# Changing a nanobody against ribonuclease P protein

The target is the ribonuclease P protein component from Clostridia.

Target sequence: MAKIQTLTLNKEFKRAYYRGRSFATPVLVVYALKNRSGENRLGLTATKKVGKAVKRNRARRVMREAFYLIEQELAQGYDFVLVARVRTAFVSMQQVLEALRRACEKLGLLR

Starting nanobody, numbered sequentially: QVQLQESGGGLVQPGSSLRLSCAASGFTNYAIYMHWVRQAPGKGPEWVSSIDLFSGDTNYATSVKGRFSISRDNPSKTLYLQMNSLRPEDSAVYYCARGPTPDLDVDDLDPEYRGQGTQVTVSS

Modelled complex:
């Protein structure tokens, strides 16, 4: 089981948002910024627009699960920030995975 | 460089309408959310409205819901705020802003990601 490092500092999220490449889908937005560590790191954002705590927690959970399933297919050495949309809490994890794969393909981040 | 320029403000009487415009230049299609924020003298910034440029979904602060309408003309890349039934408490400098998430953190809004603002004054 590969352990994926997480982003914990607000400045790391901001760098990905404003300096990274991005792609939006109906289900989530993906930001990716090359890092210096050589390993992928994951940040998850679910704002109040997604809903109350239960909805936000589900959105983060399904995005995390989808990322873990696709991670070995991804280029390494990137900070990824996944931003939930309203639909994220209402779709299946498989739908989130499909959207995530498409976004990463468009960003040139599939191996 | 993305440049945002607000216009359409002015001095009006209560109950009047105004339409604010925000012209954008210098960016492609990487902006995902656009917002209107206002700041009255001596107060902190207040989020007013947002639009998701991908889905077209809109959202409004409770204080303006039903009176204000946000829209975007995609060909011209112009963002609008239609303000109806204006009240004195709507008086403020109005800014348009781009942001990376559905919510805008108005306290952490970098001036590079907003325009110079347009003054709206509602008084009798």
């Amino acid at each position: 089981m590969a352990k994926i490092q997480t982003l914990t500092l607000n400045k790391e999220f901001k760098r990905a948002y404003y300096r990274g490449r991005s792609f939006a889908t109906p289900v989530l937005v993906v930001y990716a910024l090359k890092n210096r560590s050589g390993e992928n790191r994951l940040g998850l954002t679910a704002t109040k627009k997604v809903g109350k705590a239960v909805k936000r927690n589900r959105a983060r959970r399904v995005m995390r699960e989808a990322f873990y399933l696709i991670e070995q297919e991804l280029a390494q050495g990137y900070d990824f920030v996944l931003v939930a949309r309203v639909r994220t809490a209402f779709v299946s994890m498989q739908q989130v995975l499909e959207a995530l794969r498409r976004a990463c393909e468009k960003l040139g981040l599939l191996r | 460089q993305v440049q945002l320029q607000e216009s359409g403000g002015g001095l009006v009487q209560p109950g009047s309408s105004l339409r604010l415009s925000c012209a954008a230049s210098g960016f492609t299609n990487y902006a995902i959310y656009m917002h209107w924020v206002r700041q009255a003298p001596g107060k902190g910034p207040e989020w007013v409205s947002s639009i998701d440029l991908f889905s077209g979904d809109t959202n409004y602060a409770t204080s303006v819901k039903g009176r204000f309408s946000i829209s975007r003309d995609n060909p011209s890349k112009t963002l609008y705020l239609q303000m109806n039934s204006l009240r004195p408490e709507d008086s403020a400098v109005y800014y348009c802003a781009r942001g990376p998430t559905p919510d805008l953190d108005v306290d952490d809004l970098d001036p590079e990601y907003r325009g110079q603002g347009t003054q709206v004054t509602v008084s009798s």

All structures and outcomes here come from computation, not experiment.

## 1. Positions 28 and 102

Changing the binder's threonine 28 to asparagine and proline 102 to aspartate gives a variant predicted to outperform the start. Pro102 simply rests against target Lys49, whereas Asp102 adds a salt bridge to it and a hydrogen bond to target Thr47. Asn28 only grazes target Arg21, so the aspartate seems the likelier contributor, though neither is tested alone. This becomes the working design.

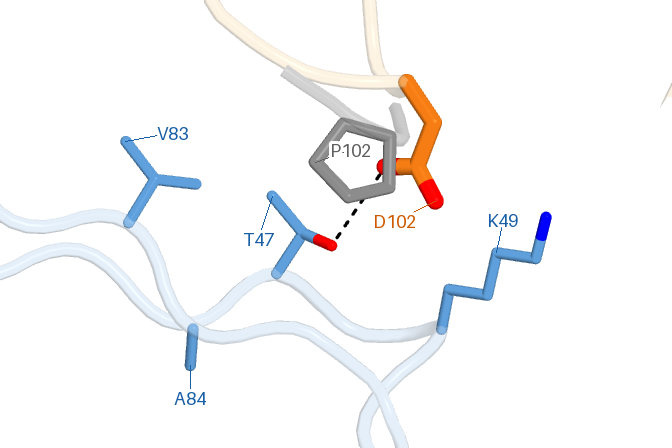
Proline 102 to aspartate near target Thr47 and Lys49, with the old side chain gray, the new orange and target residues blue. Throughout, dashed lines are the polar contacts of just the one model drawn; some don't hold up in repeat predictions, and the text doesn't count them.

## 2. Positions 28, 29 and 55

Asparagine 28 to aspartate, asparagine 29 to phenylalanine and serine 55 to aspartate are worth a look, because together they impair predicted binding. The original residues have little contact with the target, and the variant cannot be placed reliably, so the cause is unclear. The working design stays.

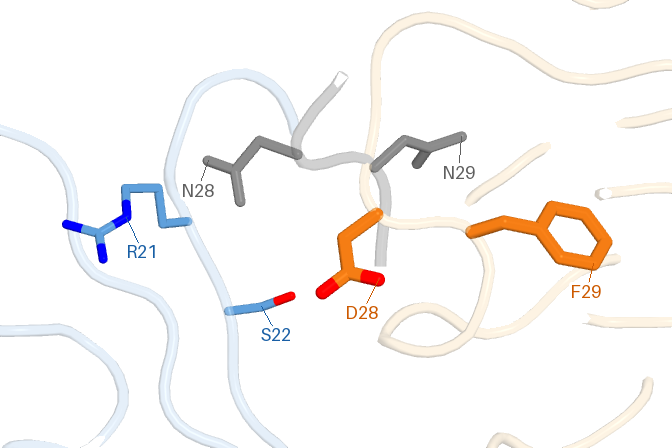
Asparagine 28 to aspartate and asparagine 29 to phenylalanine, overlaid on the earlier pose near target Arg21 and Ser22.

## 3. Positions 32 and 54

With isoleucine 32 to phenylalanine and phenylalanine 54 to leucine, binding is expected to deteriorate. Phe32 keeps target Ala24 and Val29 and also reaches Ser22, Phe23 and Tyr31, while Leu54 trades target Pro26 for Arg85. These contacts do not explain the decline, and the pair is dropped.

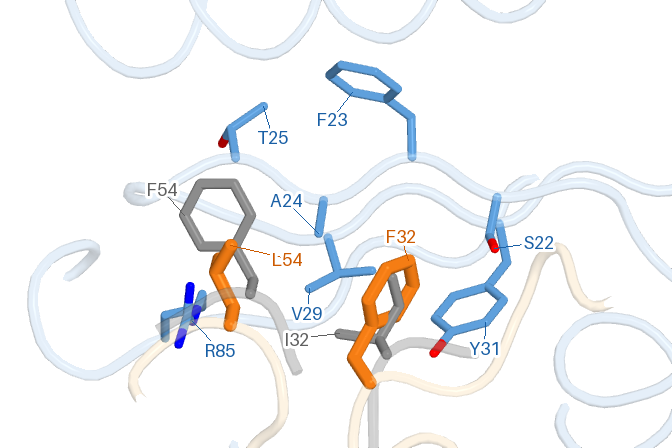
Isoleucine 32 to phenylalanine and phenylalanine 54 to leucine, with target Ala24, Val29, Tyr31 and Arg85.

## 4. Positions 29 and 32

The variant combining asparagine 29 to phenylalanine with isoleucine 32 to phenylalanine is predicted to perform better than the working design. The pose shifts: where Ile32 lay against target Ala24 and Val29, Phe32 meets Tyr17 and Tyr31, plausible partners for an aromatic ring. Binder Asn28 and Ala31 gain hydrogen bonds to target Ser22 and Tyr31, respectively. Phe29 makes no lasting contact but could matter indirectly. Both changes carry forward.

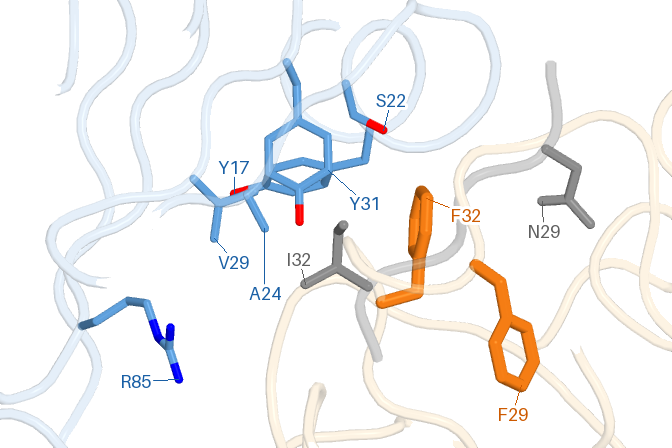
Isoleucine 32 to phenylalanine and asparagine 29 to phenylalanine, with target Tyr17, Ser22 and Tyr31.

## 5. Positions 53, 98 and 100

Leucine 53 to tyrosine, arginine 98 to tryptophan and proline 100 to methionine deserve attention, because they sharply impair predicted binding. Leu53 is marginal, but Arg98 hydrogen-bonds to target Tyr18, and Pro100 fits against that ring and Tyr17. No reliable pose emerges, perhaps because bulkier residues spoil this fit. None is kept.

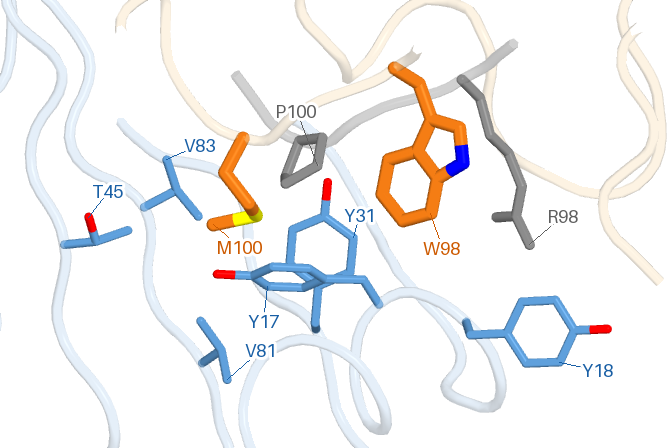
Proline 100 to methionine and arginine 98 to tryptophan, with target Tyr17, Tyr18 and Tyr31.

## 6. Positions 28 and 57

For asparagine 28 to aspartate with aspartate 57 to glutamate, modelled binding deteriorates greatly. Asp28 retains the hydrogen bond to the target's Ser22 backbone, and Glu57 the salt bridge to its Lys49. Binder Pro100 loses target Tyr18, but the contacts hardly account for so large a drop. Both changes are discarded.

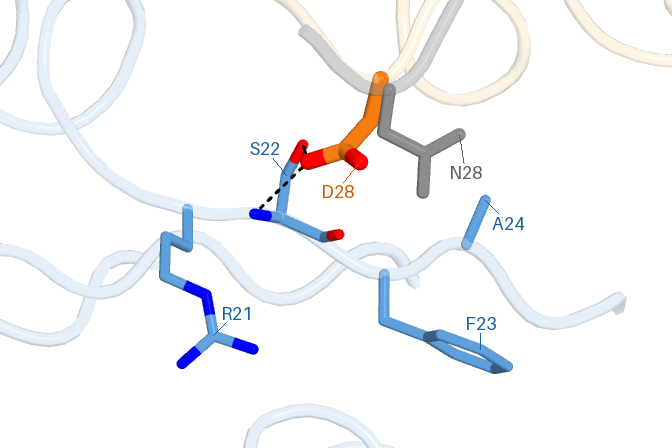
Asparagine 28 to aspartate beside target Arg21, Ser22 and Phe23.

## 7. Positions 28 and 32

The variant with asparagine 28 to threonine and phenylalanine 32 to tyrosine is computed to perform far worse than the working design. Its placement is uncertain. Threonine may not reach the target's Ser22 backbone, or the added tyrosine hydroxyl may fit poorly against target Tyr17 and Tyr31. Neither is retained.

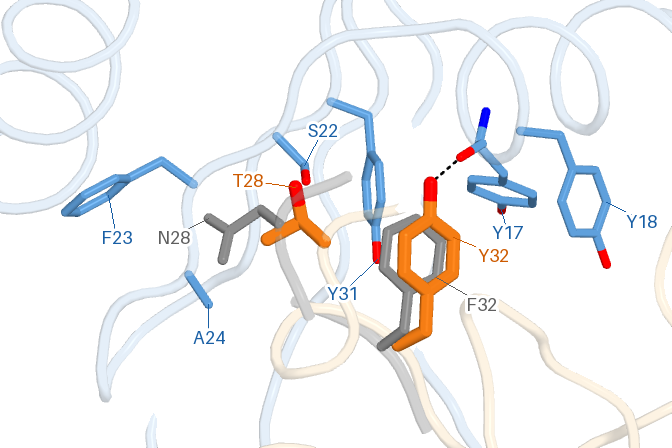
Phenylalanine 32 to tyrosine and asparagine 28 to threonine, with target Tyr17, Ser22 and Tyr31.

## 8. Positions 33, 98 and 112

Tyrosine 33 to phenylalanine, arginine 98 to lysine and glutamate 112 to aspartate merit a look, because these conservative changes severely impair predicted binding. Tyr33 and Glu112 only brush the target, so disturbing Arg98 at target Tyr18 is one possible cause, but there is no dependable pose to check. The working design stands.

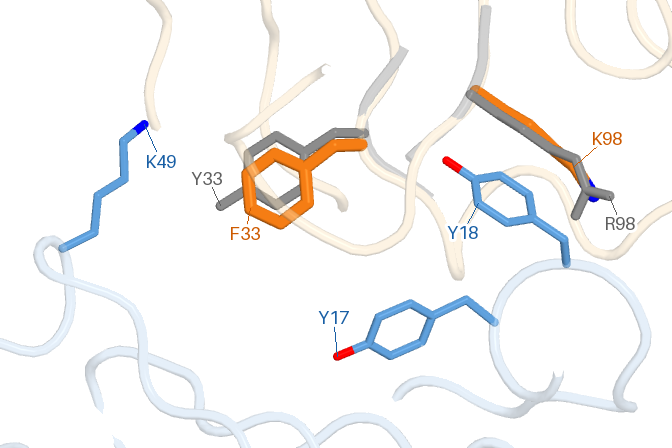
Arginine 98 to lysine and tyrosine 33 to phenylalanine, with target Tyr18 and Lys49.

## 9. Position 103

For the aspartate 103 to glutamate variant, binding is expected to improve. Asp103 has no stable contact, whereas Glu103 reaches target Thr47, and binder Asp102 recovers its hydrogen bond to that threonine. The extra methylene presumably supplies reach while preserving charge. The change is kept.

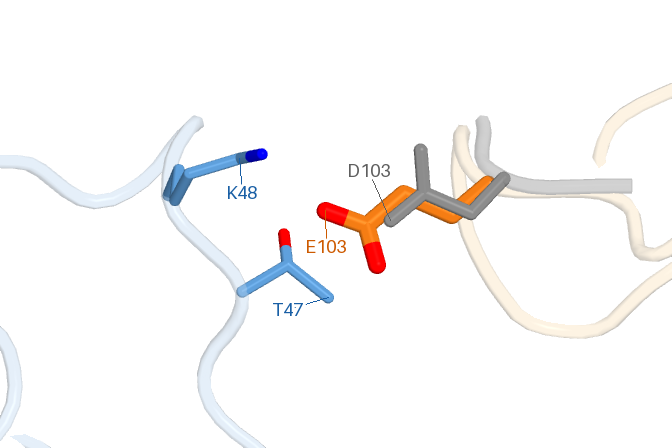
Aspartate 103 to glutamate beside target Thr47 and Lys48.

## 10. Positions 30, 54 and 55

With tyrosine 30 to asparagine, phenylalanine 54 to leucine and serine 55 to aspartate, the variant is predicted to outperform the working design. Position 30 still skims target Ala24, and position 54 still leans on target Arg85. Unlike the serine, Asp55 engages Arg85 through a salt bridge, and binder Asp52 gains one to target Lys49. Charge complementarity may explain the gain, though no change is isolated. All three carry forward.

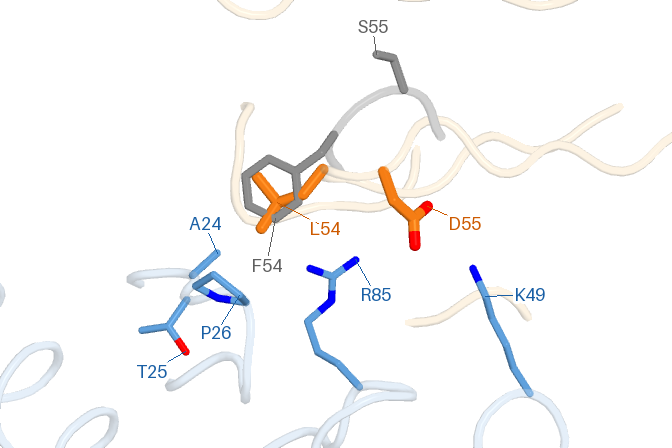
Phenylalanine 54 to leucine and serine 55 to aspartate, with target Lys49 and Arg85.

## 11. Positions 28 and 113

Asparagine 28 to tyrosine and tyrosine 113 to phenylalanine are worth examining, because they greatly weaken predicted binding. Tyr28 lies against target Ser22 and Phe23 but forfeits the backbone hydrogen bond, while Phe113 keeps target Tyr18. The lost bond is a suspect, although the missing hydroxyl at 113 could contribute. The pair is dropped.

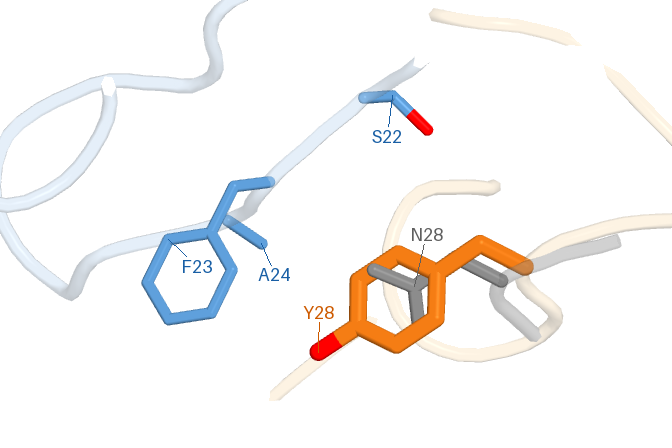
Asparagine 28 to tyrosine beside target Ser22, Phe23 and Ala24.

## 12. Positions 52 and 102

For aspartate 52 to tryptophan with aspartate 102 to serine, computed binding deteriorates sharply. Asp52 forms salt bridges with target Lys49 and Arg85, and Asp102 hydrogen-bonds to target Thr47. The variant finds no convincing pose, possibly because it removes acids and adds bulk at a basic patch. It is set aside.

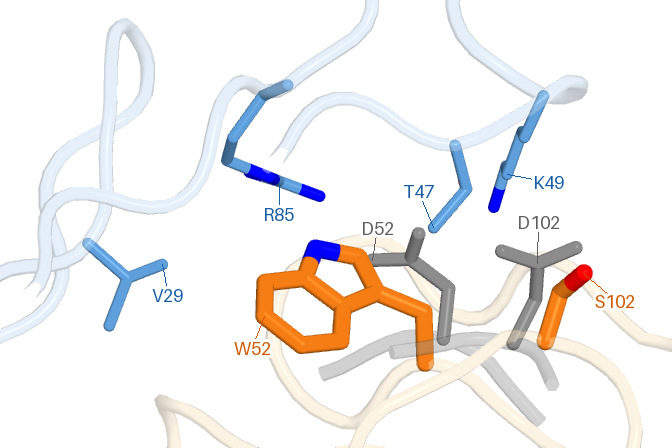
Aspartate 52 to tryptophan and aspartate 102 to serine, overlaid on the earlier pose near target Thr47, Lys49 and Arg85.

## 13. Position 102

The aspartate 102 to methionine variant is predicted to perform far worse than the working design. Methionine still touches target Lys49 but loses the hydrogen bond to Thr47, and binder Tyr33 loses its own to that lysine. As with the original proline, nonpolar contact seems a poor substitute for a carboxylate. Asp102 stays.

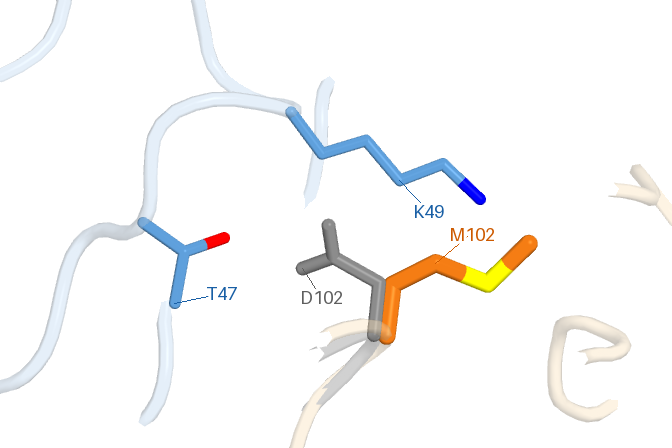
Aspartate 102 to methionine beside target Thr47 and Lys49.

## 14. Positions 30 and 100

Asparagine 30 to phenylalanine and proline 100 to tyrosine deserve a look, because they strongly impair modelled binding. Asn30 is peripheral, while Pro100 nestles among target Tyr17, Tyr18 and Tyr31. A large ring may not fit there, though without a trustworthy pose that remains conjecture. Neither change is kept.

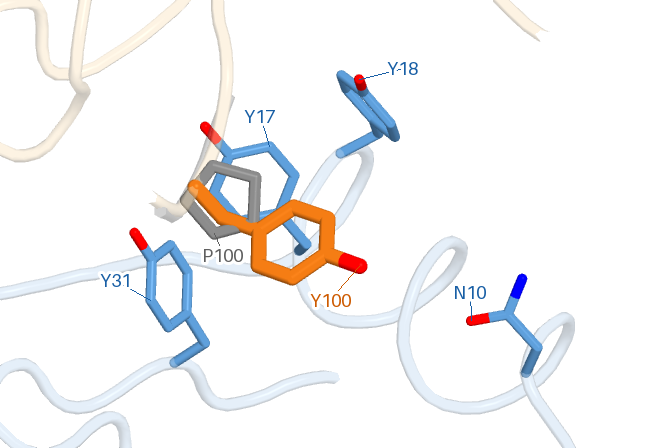
Proline 100 to tyrosine with target Tyr17, Tyr18 and Tyr31.

## 15. Position 55

For the aspartate 55 to tyrosine variant, binding is expected to fall steeply. The ring contacts target Pro26 and Arg85 but gives up the salt bridge, and binder Asn28, Ala31 and Phe32 lose contacts too. Charge pairing here may help seat the wider interface. Asp55 remains.

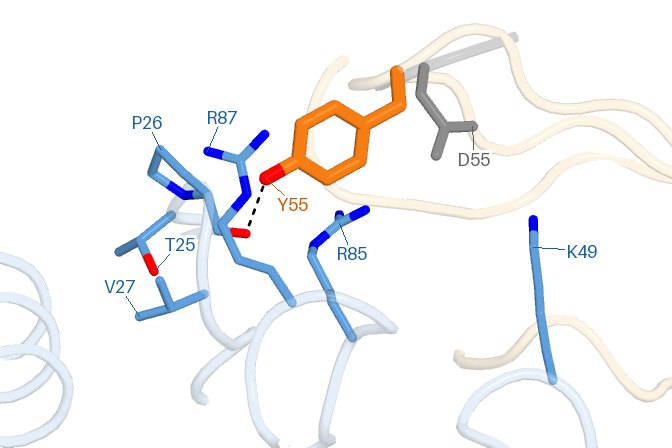
Aspartate 55 to tyrosine near target Pro26 and Arg85.

## 16. Position 33

The tyrosine 33 to proline variant is computed to perform far worse than the working design. Tyr33 hydrogen-bonds to target Lys49, whereas proline makes no persistent contact, and binder Pro100 loses target Tyr31. Proline lacks the reach and the hydroxyl, and may also strain the backbone. Tyr33 is retained.

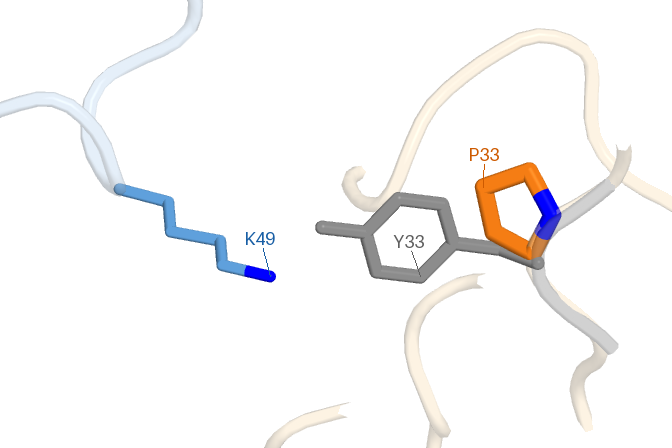
Tyrosine 33 to proline with target Lys49.

## 17. Positions 100 and 113

Proline 100 to glycine and tyrosine 113 to glutamate are worth noting, because they greatly impair predicted binding. Gly100 makes a backbone hydrogen bond to target Tyr31 but surrenders proline's packing among the tyrosines. Glu113 keeps target Tyr18 and adds a salt bridge to Arg19, apparently too little to offset lost packing and perhaps a looser loop. Both are discarded.

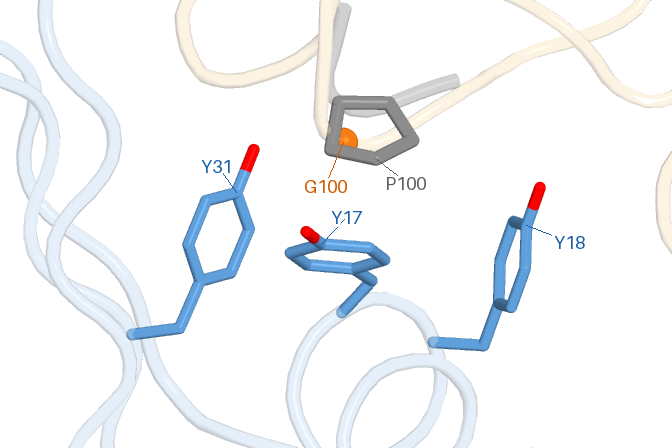
Proline 100 to glycine with target Tyr17, Tyr18 and Tyr31.

## What this target wants

The best design is variant 10, which includes the changes from variants 1, 4 and 9. It has a confidently modelled interface and is predicted to bind far better than the start.

Final sequence: QVQLQESGGGLVQPGSSLRLSCAASGFNFNAFYMHWVRQAPGKGPEWVSSIDLLDGDTNYATSVKGRFSISRDNPSKTLYLQMNSLRPEDSAVYYCARGPTDELDVDDLDPEYRGQGTQVTVSS

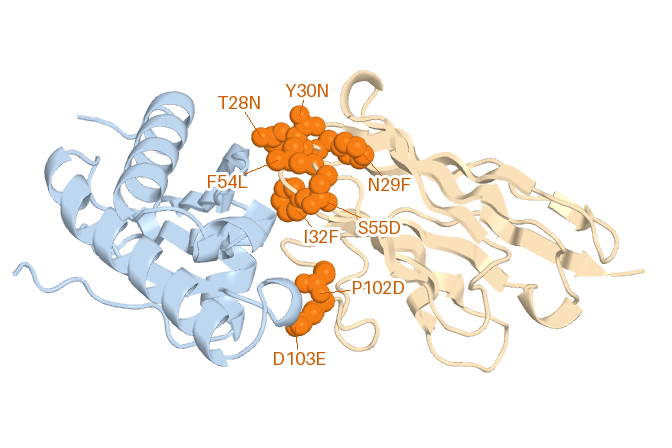
The final complex, with the target pale blue, the binder pale orange and side chains that differ from the start as orange spheres.

The predictions favor acidic binder residues facing the target's basic patch: Asp52, Asp55 and Asp57 around target Lys49 and Arg85, and Asp102 with the longer Glu103 at target Thr47. Against target Tyr17, Tyr18 and Tyr31, they favor aromatic Phe32 and Tyr113, compact Pro100 and long Arg98, although these were only changed in combinations. Hydrogen bonds complete the interface, from binder Asn28 to the target's Ser22 backbone and from binder Tyr33 to target Lys49.

They disfavor replacing Asp55 or Asp102 with larger, uncharged side chains, and putting proline at 33. Every combination that replaces Asn28, Arg98, Pro100 or Tyr113 also fares worse, so even conservative changes there call for caution.